The target is a DUF3240 family protein from Alphaproteobacteria.

Target sequence: MGAALCKLTLIYPPASEESLLAVIDELEPALPGFTTLKCDGHGAGFAHASPSERVRGRAERRCLMTVLPEAQAQTLLLTIKQEAPIPSLMYWIEPVNAAGRLQ

Starting nanobody, numbered sequentially along the chain: QVQLVESGGGVVQTGDSLMLSCTVSGHTSNIFAMGWFRQTPRKQREFVAAIDSKTDFTIYGNSVKGRFTVSRDNAKNMVYLRMNSLKPEDTAVYFCAVLVRRPGRKLRLGQYDYWGQGTQVTVSS

The two are predicted to dock like this:
Amino acid sequence: MGAALCKLTLIYPPASEESLLAVIDELEPALPGFTTLKCDGHGAGFAHASPSERVRGRAERRCLMTVLPEAQAQTLLLTIKQEAPIPSLMYWIEPVNAAGRLQ
Amino acid sequence: QVQLVESGGGVVQTGDSLMLSCTVSGHTSNIFAMGWFRQTPRKQREFVAAIDSKTDFTIYGNSVKGRFTVSRDNAKNMVYLRMNSLKPEDTAVYFCAVLVRRPGRKLRLGQYDYWGQGTQVTVSS
């Protein structure tokens, strides 16, 4: 049963990454792979930011990206919501035309 | 065991609305999420919508976002799919499904544990 692929992107506070990765480690099947980045978030949603982050108007964040079938992305979001509630977690999903390993 | 029975399917015209219902019975205490999927004979099963068991957090497939709404009634063990602005491409067999949390087992990703028999929705042009 092949399924439409999508890219799931999660943006979250660095302090929450261990909890997020613990949920990911509990999944079956395992994610085929994912990438994390260090980034700064700008704009609204600083309720859990440190005082210095609030003064600067930006917050240190981590970004996790993974490509997977859409149904799996949806299940992963529900799983994170219930198993690792992370304040200020942002997500989005993008369609993916094709993805694969070259070698 | 969990049993799922869908109802509310039928033949409608483009632009119409329809509401599907799913009765969930049996051993329901471990239900983690409830979802809707759809299938046509020539395509793979497509995710439509899901709702979690605790917070009513909802997630929609891209093709139905903005048009469909999933909801549930905890007291009646029911889950609903309201489908607005129906199009001929929404024609499919719609399945209700649940994901259960099994203590001591890994969380199943993308594989819902129990499925109904399906209800046909046909949208005429």

All structures and binding effects here come from computation, not measurement.

The first step is p.Phe32Tyr/p.Arg101Thr/p.Tyr112Arg. The binder's Phe32, in CDR1, rests against target Leu78, Thr79 and Gln82. In CDR3, Arg101 forms a salt bridge with target Glu83, and Tyr112 grazes target Thr75 and Leu78. Grafting these mutations onto the starting design is predicted to loosen its grip sharply. The variant cannot be placed reliably on the target. Losing the charge pair may matter, but no mutation can be singled out.

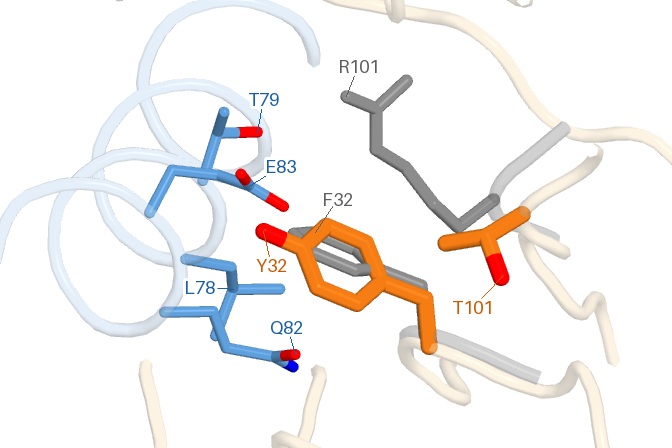
p.Phe32Tyr and p.Arg101Thr overlaid on the earlier pose, with old side chains gray, new ones orange and target Leu78, Thr79, Gln82 and Glu83 blue. Dashes in these pictures mark polar contacts in a single prediction; a bond that most other predictions lack is treated as absent in the text.

Next, p.Phe57Pro replaces a CDR2 ring that lies against target Leu78 and Lys81. The predicted binding call is a large loss, and no dependable binding geometry emerges. Proline removes a broad nonpolar face and constrains the backbone, either of which could hurt.

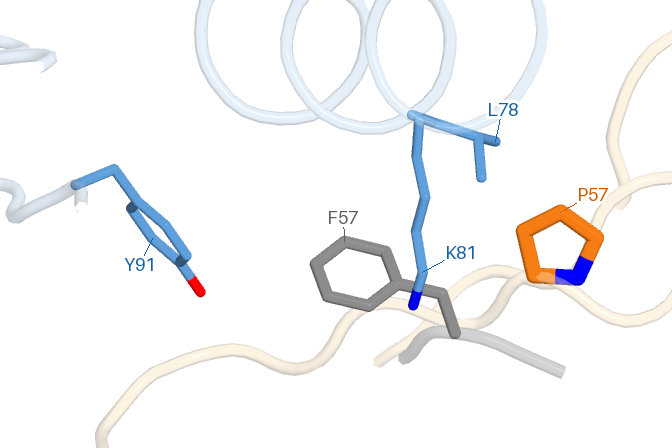
p.Phe57Pro with target Leu78, Lys81 and Tyr91.

p.Phe57Met exchanges the same ring over target Leu78 and Lys81 for a flexible nonpolar chain. Predicted binding worsens. Methionine reaches both residues, while the binder's Asp52 goes from resting against target Gln82 to hydrogen bonding with it. Keeping the same partners is not enough, perhaps because a rigid, flat ring covers them better.

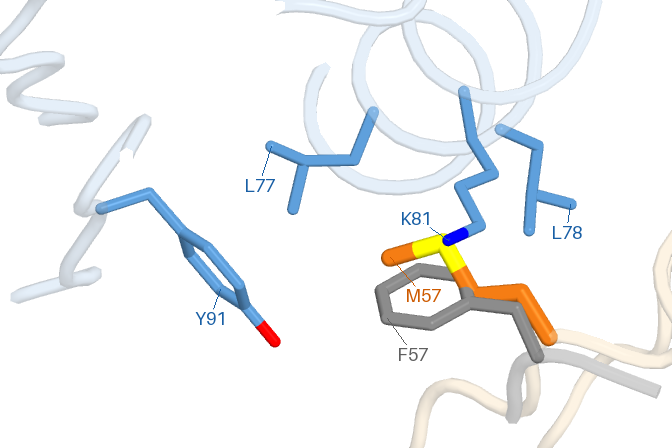
p.Phe57Met with target Leu77, Leu78, Lys81 and Tyr91.

p.Lys106Phe alters a CDR3 lysine that hydrogen bonds to the backbone of target Asp25 and lies along Glu26, Leu27 and Glu28. With this mutation, the complex is expected to form much less readily, and its arrangement is uncertain. This stretch of the target is acidic, so it plausibly prefers a long, positive side chain to an uncharged ring.

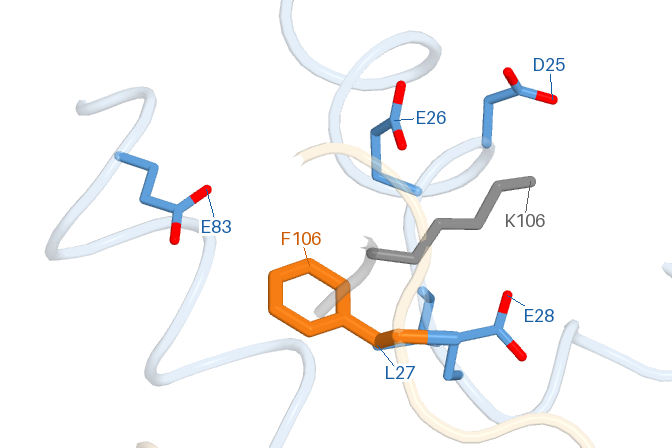
p.Lys106Phe with target Asp25, Glu26, Leu27, Glu28 and Glu83.

p.Phe32Tyr/p.Phe57Ser/p.Leu99Ile changes the binder's two phenylalanines flanking target Leu78, along with a CDR3 leucine that only brushes target Thr75. Grafting the set onto the running best, still the starting design, loosens its modelled grip. The new contacts cannot be read with confidence. Serine gives up nonpolar surface and tyrosine adds a hydroxyl that needs a partner, but their effects are not separable here.

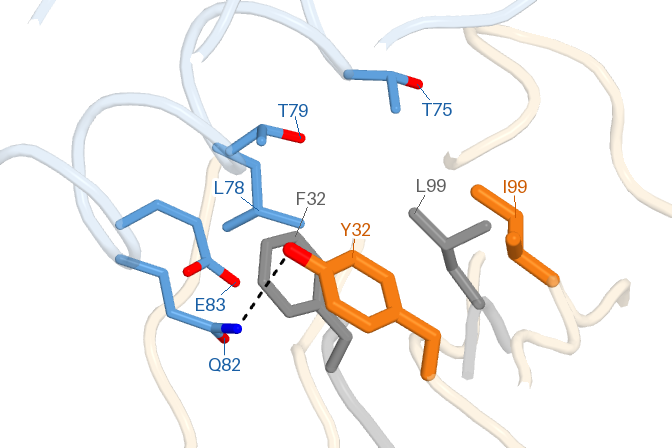
p.Phe32Tyr and p.Leu99Ile with target Thr75, Leu78, Thr79, Gln82 and Glu83.

p.Gly110Leu adds a side chain to a CDR3 position whose backbone hydrogen bonds to target Thr75. The computed binding call is a loss, with no trustworthy placement of the binder. A backbone this close to the helix may leave little room for leucine, or the loop may need glycine's freedom to turn.

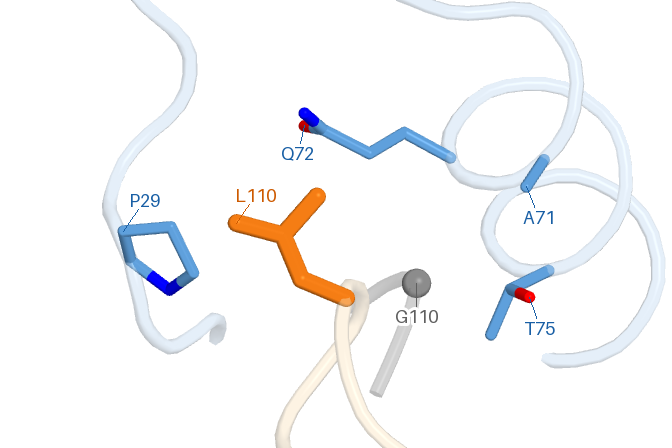
p.Gly110Leu with target Pro29, Ala71, Gln72 and Thr75.

p.Ser53Val changes a CDR2 serine in marginal contact with target Gln82. Predicted binding improves, and the variant becomes the running best. Valine itself makes no consistent contact. Elsewhere in the binder, Ala33 gains target Leu78, Asp52 gains Lys81 and Leu107 gains Glu26, while Phe32 loses target Thr79 and its backbone hydrogen bond to Gln82. The benefit seems indirect, possibly through the way the branched valine sets the loop.

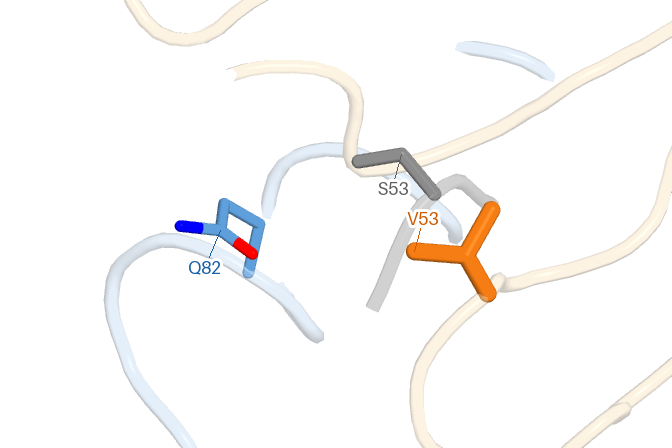
p.Ser53Val with target Gln82.

p.Phe32Ser removes the CDR1 ring, which now sits against target Leu78 and Gln82. If the binder undergoes this mutation, the complex is predicted to form far less readily. No credible pose is found. Serine is probably too small and polar to cover this part of the helix.

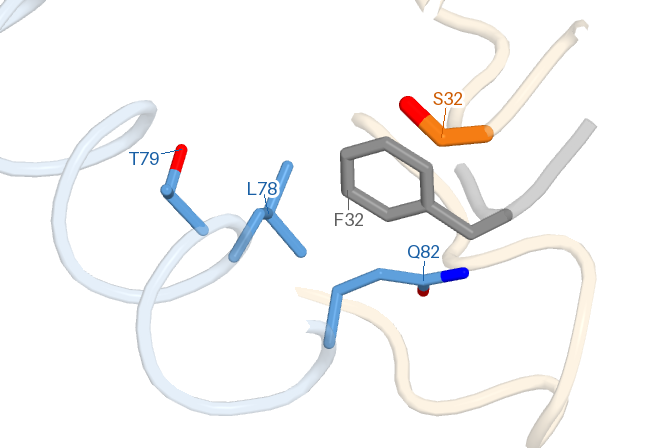
p.Phe32Ser with target Leu78, Thr79 and Gln82.

p.Phe32His puts a different ring at that same contact with target Leu78 and Gln82. Grafting it onto the running best greatly loosens the predicted grip, again leaving the geometry unresolved. Taken with the serine result, this suggests that the site needs phenylalanine's size and nonpolar character, and that aromaticity alone will not do.

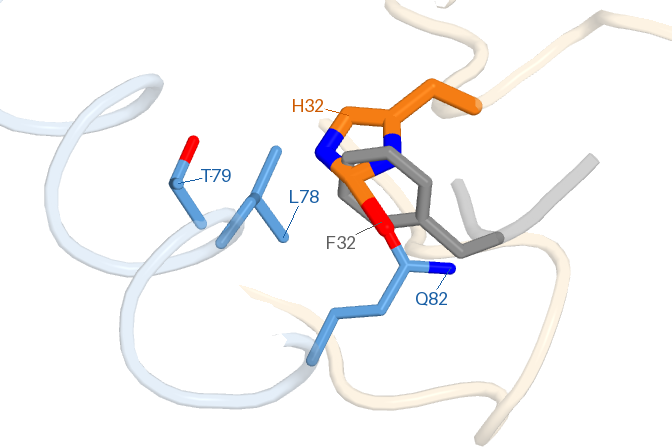
p.Phe32His with target Leu78, Thr79 and Gln82.

In p.Ile59Arg/p.Arg101Leu/p.Lys106Ile, the binder's CDR2 Ile59 starts out against target Gln74, Leu77 and Leu78, its Arg101 against target Gln82, and its Lys106 against target Glu26 and Glu28. The predicted binding call is a heavy loss, and the variant has no reliable position. The set puts a charge on a leucine patch and strips positive charge from beside glutamates, and either could be responsible.

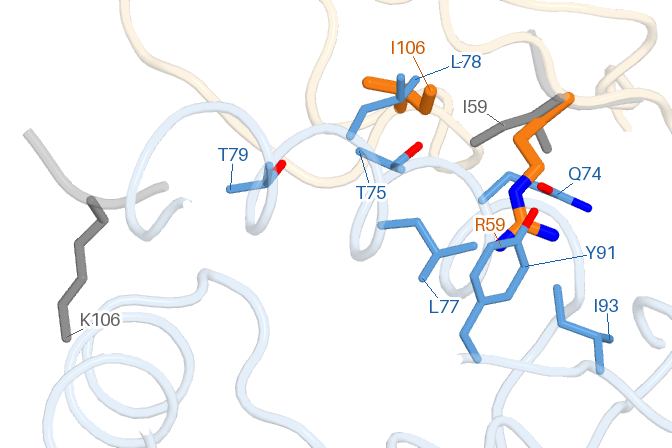
p.Ile59Arg and p.Lys106Ile overlaid on the earlier pose, with target residues including Gln74, Leu77, Leu78 and Tyr91.

p.Phe32Gln/p.Arg101Thr/p.Lys106Tyr replaces the binder's ring on target Leu78 and Gln82, its arginine by target Gln82, and its lysine along target Glu26 and Glu28. Modelled binding worsens markedly, and the contacts are too uncertain to describe. The result agrees with the single mutations at binder positions 32 and 106, but says little about position 101 by itself.

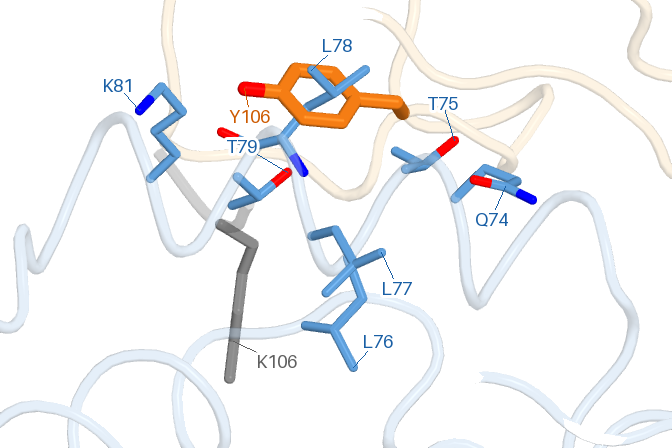
p.Lys106Tyr overlaid on the earlier pose, with target residues including Gln74, Thr75, Leu78 and Lys81.

p.Ala33Ile/p.Asp52Thr/p.Leu107Phe involves all three binding loops. The binder's Ala33 touches target Leu78, and its Asp52 touches target Lys81. Its Leu107 nestles among target Val23, Glu26, Thr79 and Glu83, with backbone-to-backbone hydrogen bonds to Glu26 and Glu28. With these mutations the complex is expected to form more readily, so all three join the running best.

The new Ile33 stays on target Leu78, Thr52 meets Leu78 and Gln82, and Phe107 keeps all of leucine's contacts. The binder's Phe32 recovers target Thr79 and the Gln82 hydrogen bond and also reaches Glu83, though contacts with target Ala71, Gln74 and Tyr91 are lost elsewhere. Fuller nonpolar packing is a likely explanation, but the credit belongs to the set as a whole.

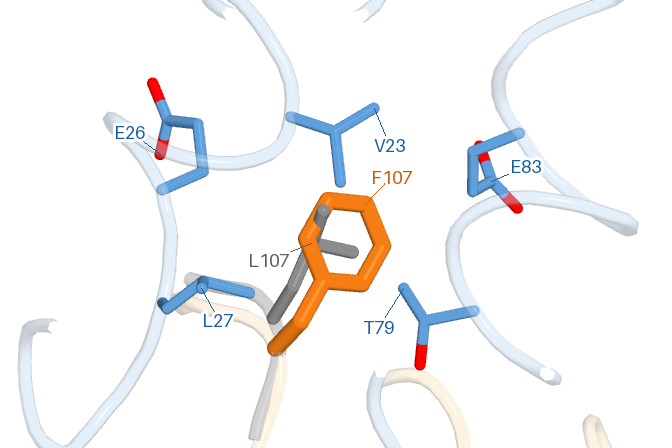
p.Leu107Phe with target Val23, Glu26, Leu27, Thr79 and Glu83.

p.Phe57Tyr/p.Phe107Ser/p.Leu109Tyr changes the binder's Phe57, on target Leu78 and Lys81, and its Phe107, among target Val23, Glu26, Thr79 and Glu83. It also changes CDR3 Leu109, which sits among target Leu27, Gln72, Thr75 and Leu76. Grafting these onto the running best is predicted to loosen its grip considerably.

Tyr57 keeps the old partners, and Tyr109 reaches further, touching target Pro29 and Leu31 and hydrogen bonding to the backbone of Pro29 and Ala30. Ser107 retains only the backbone hydrogen bonds, and the binder's Phe32 and Lys54 lose theirs to target Gln82. Emptying the space that Phe107 filled may outweigh the added contacts, although either tyrosine could also contribute.

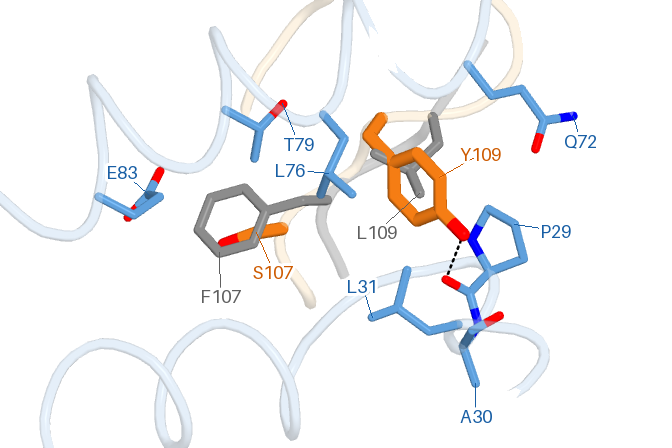
p.Leu109Tyr and p.Phe107Ser with target residues including Pro29, Ala30, Leu31, Thr79 and Glu83.

p.Lys106Thr shortens and neutralizes the CDR3 side chain running along target Glu26, Leu27 and Glu28. The computed binding call is a loss. Threonine hydrogen bonds to target Glu26, and the binder's Arg105 engages target Leu27 and Glu28 while its Arg101 pairs with Glu83. These new polar contacts apparently do not replace lysine's reach and charge.

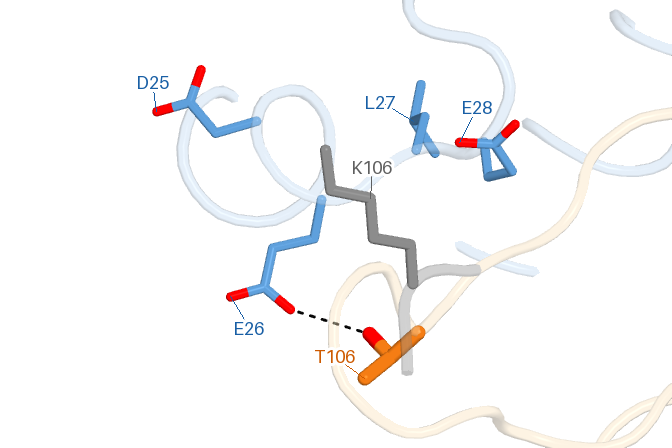
p.Lys106Thr with target Asp25, Glu26, Leu27 and Glu28.

p.Phe57Pro returns in the updated running best, where the binder's ring still covers target Leu78 and Lys81. Predicted binding worsens greatly. Proline touches target Lys81 and Gln82 but leaves Leu78. The binder's Thr52 and Thr58 gain hydrogen bonds, while its Phe32 loses hold of target Gln82 and Glu83. The cost therefore seems to spread from CDR2 to the neighboring loop.

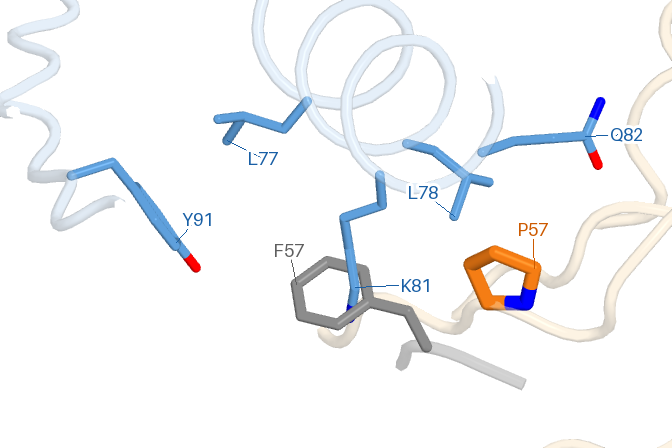
p.Phe57Pro with target Leu77, Leu78, Lys81, Gln82 and Tyr91.

p.Phe57Gln places a polar amide where that ring meets target Leu78 and Lys81. If the binder undergoes this mutation, the modelled complex forms less readily. Glutamine keeps only target Lys81. The binder's Thr52 and Thr58 again gain hydrogen bonds, but its Phe32 and Gly110 lose theirs to target Gln82 and Thr75. Uncovering target Leu78 probably accounts for part of the loss.

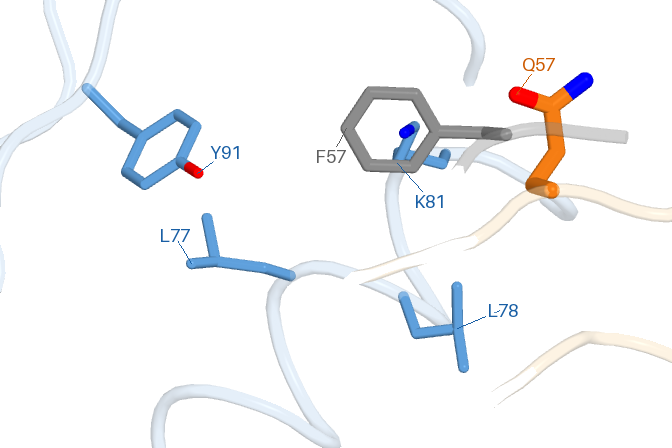
p.Phe57Gln with target Leu77, Leu78, Lys81 and Tyr91.

p.Thr55Val swaps a hydroxyl for a methyl on a CDR2 residue that leans on target Lys81. Grafting it onto the running best improves the predicted grip, and it is carried forward. Valine keeps the contact, and the binder's Lys54 gains a salt bridge with target Glu83. Lysine has a long hydrocarbon stem, which may suit valine better than the similarly shaped but more polar threonine.

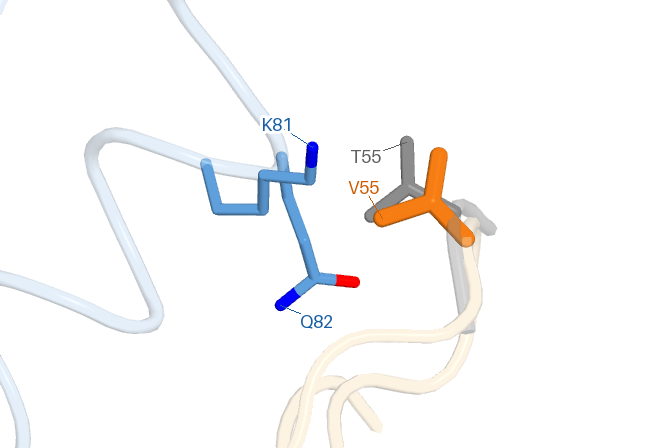
p.Thr55Val with target Lys81 and Gln82.

p.Thr52His/p.Val55Tyr/p.Phe57Trp enlarges three CDR2 residues: Thr52 against target Leu78 and Gln82, Val55 against target Lys81, and Phe57 against both Leu78 and Lys81. The predicted binding call is a large loss. His52 hydrogen bonds to target Gln82, Tyr55 has no lasting contact, and Trp57 touches only target Lys81. The binder's Phe32 and Val53 also lose backbone hydrogen bonds to target Gln82. Together the larger rings may crowd the loop away from target Leu78.

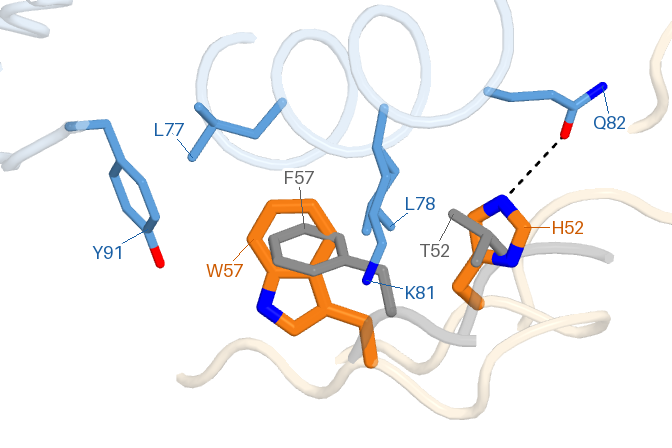
p.Phe57Trp and p.Thr52His with target Leu77, Leu78, Lys81, Gln82 and Tyr91.

p.Ile33Leu moves the branch point of a CDR1 side chain that touches target Leu78. Predicted binding holds at about the same level, and the running best keeps isoleucine. Leucine preserves the contact and adds target Thr75, while the binder's Gln44 and Arg108 pick up contacts with target Met1 and Glu28. The site appears to accept either isomer, and the extra contacts bring no clear benefit.

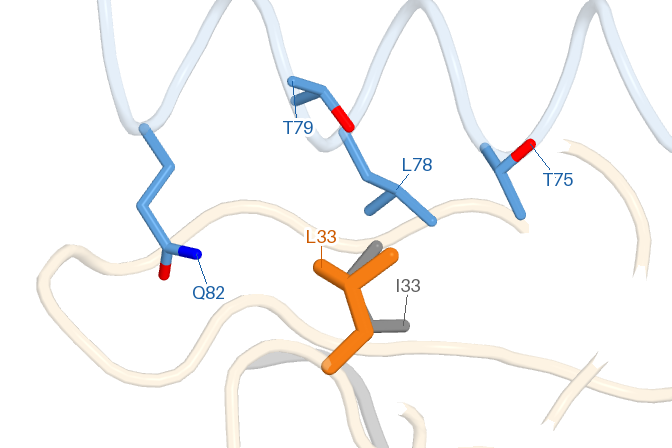
p.Ile33Leu with target Thr75, Leu78, Thr79 and Gln82.

The best design overall carries p.Ala33Ile/p.Asp52Thr/p.Ser53Val/p.Thr55Val/p.Leu107Phe. It is predicted to bind far better than the starting design, and its interface is modelled with confidence.

Final sequence: QVQLVESGGGVVQTGDSLMLSCTVSGHTSNIFIMGWFRQTPRKQREFVAAITVKVDFTIYGNSVKGRFTVSRDNAKNMVYLRMNSLKPEDTAVYFCAVLVRRPGRKFRLGQYDYWGQGTQVTVSS

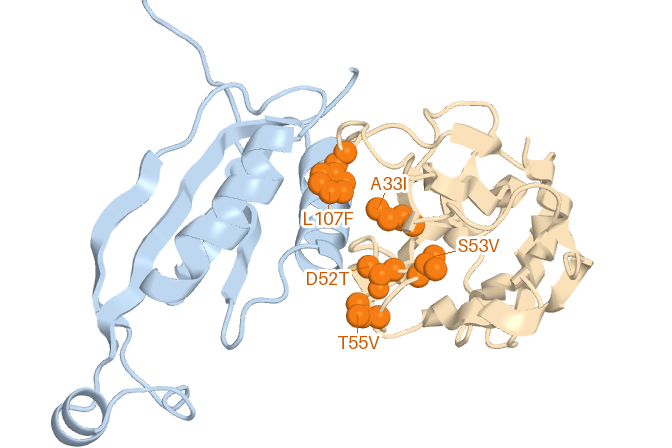
The final complex, with the target pale blue, the binder pale orange and side chains that differ from the start shown as orange spheres.

The predictions favor a binder that covers the target helix from Gln72 to Glu83 with nonpolar side chains, especially around Leu78 and the stem of Lys81. On the binder, that means phenylalanine at 32 and 57, isoleucine or leucine at 33, and valine at 53 and 55. Thr52 and Ile59 complete the patch, although neither is tested alone. Backbone hydrogen bonds to target Gln82 and the salt bridge from binder Lys54 to target Glu83 line its edge.

In CDR3, the predictions favor Lys106 beside the target's acidic Glu26 and Glu28, and Gly110 against target Thr75. Between them, Phe107 and Leu109 pair their backbones with that acidic stretch and fill the space between it and the helix, though the evidence for these two side chains comes only from combined mutations.

The changes to avoid are smaller or more polar residues at binder position 32, proline or flexible chains at 57, uncharged replacements at 106, a bulky side chain at 110, and several large rings at once in CDR2. Added hydrogen bonds do not rescue the predicted binding of variants that give up this close packing.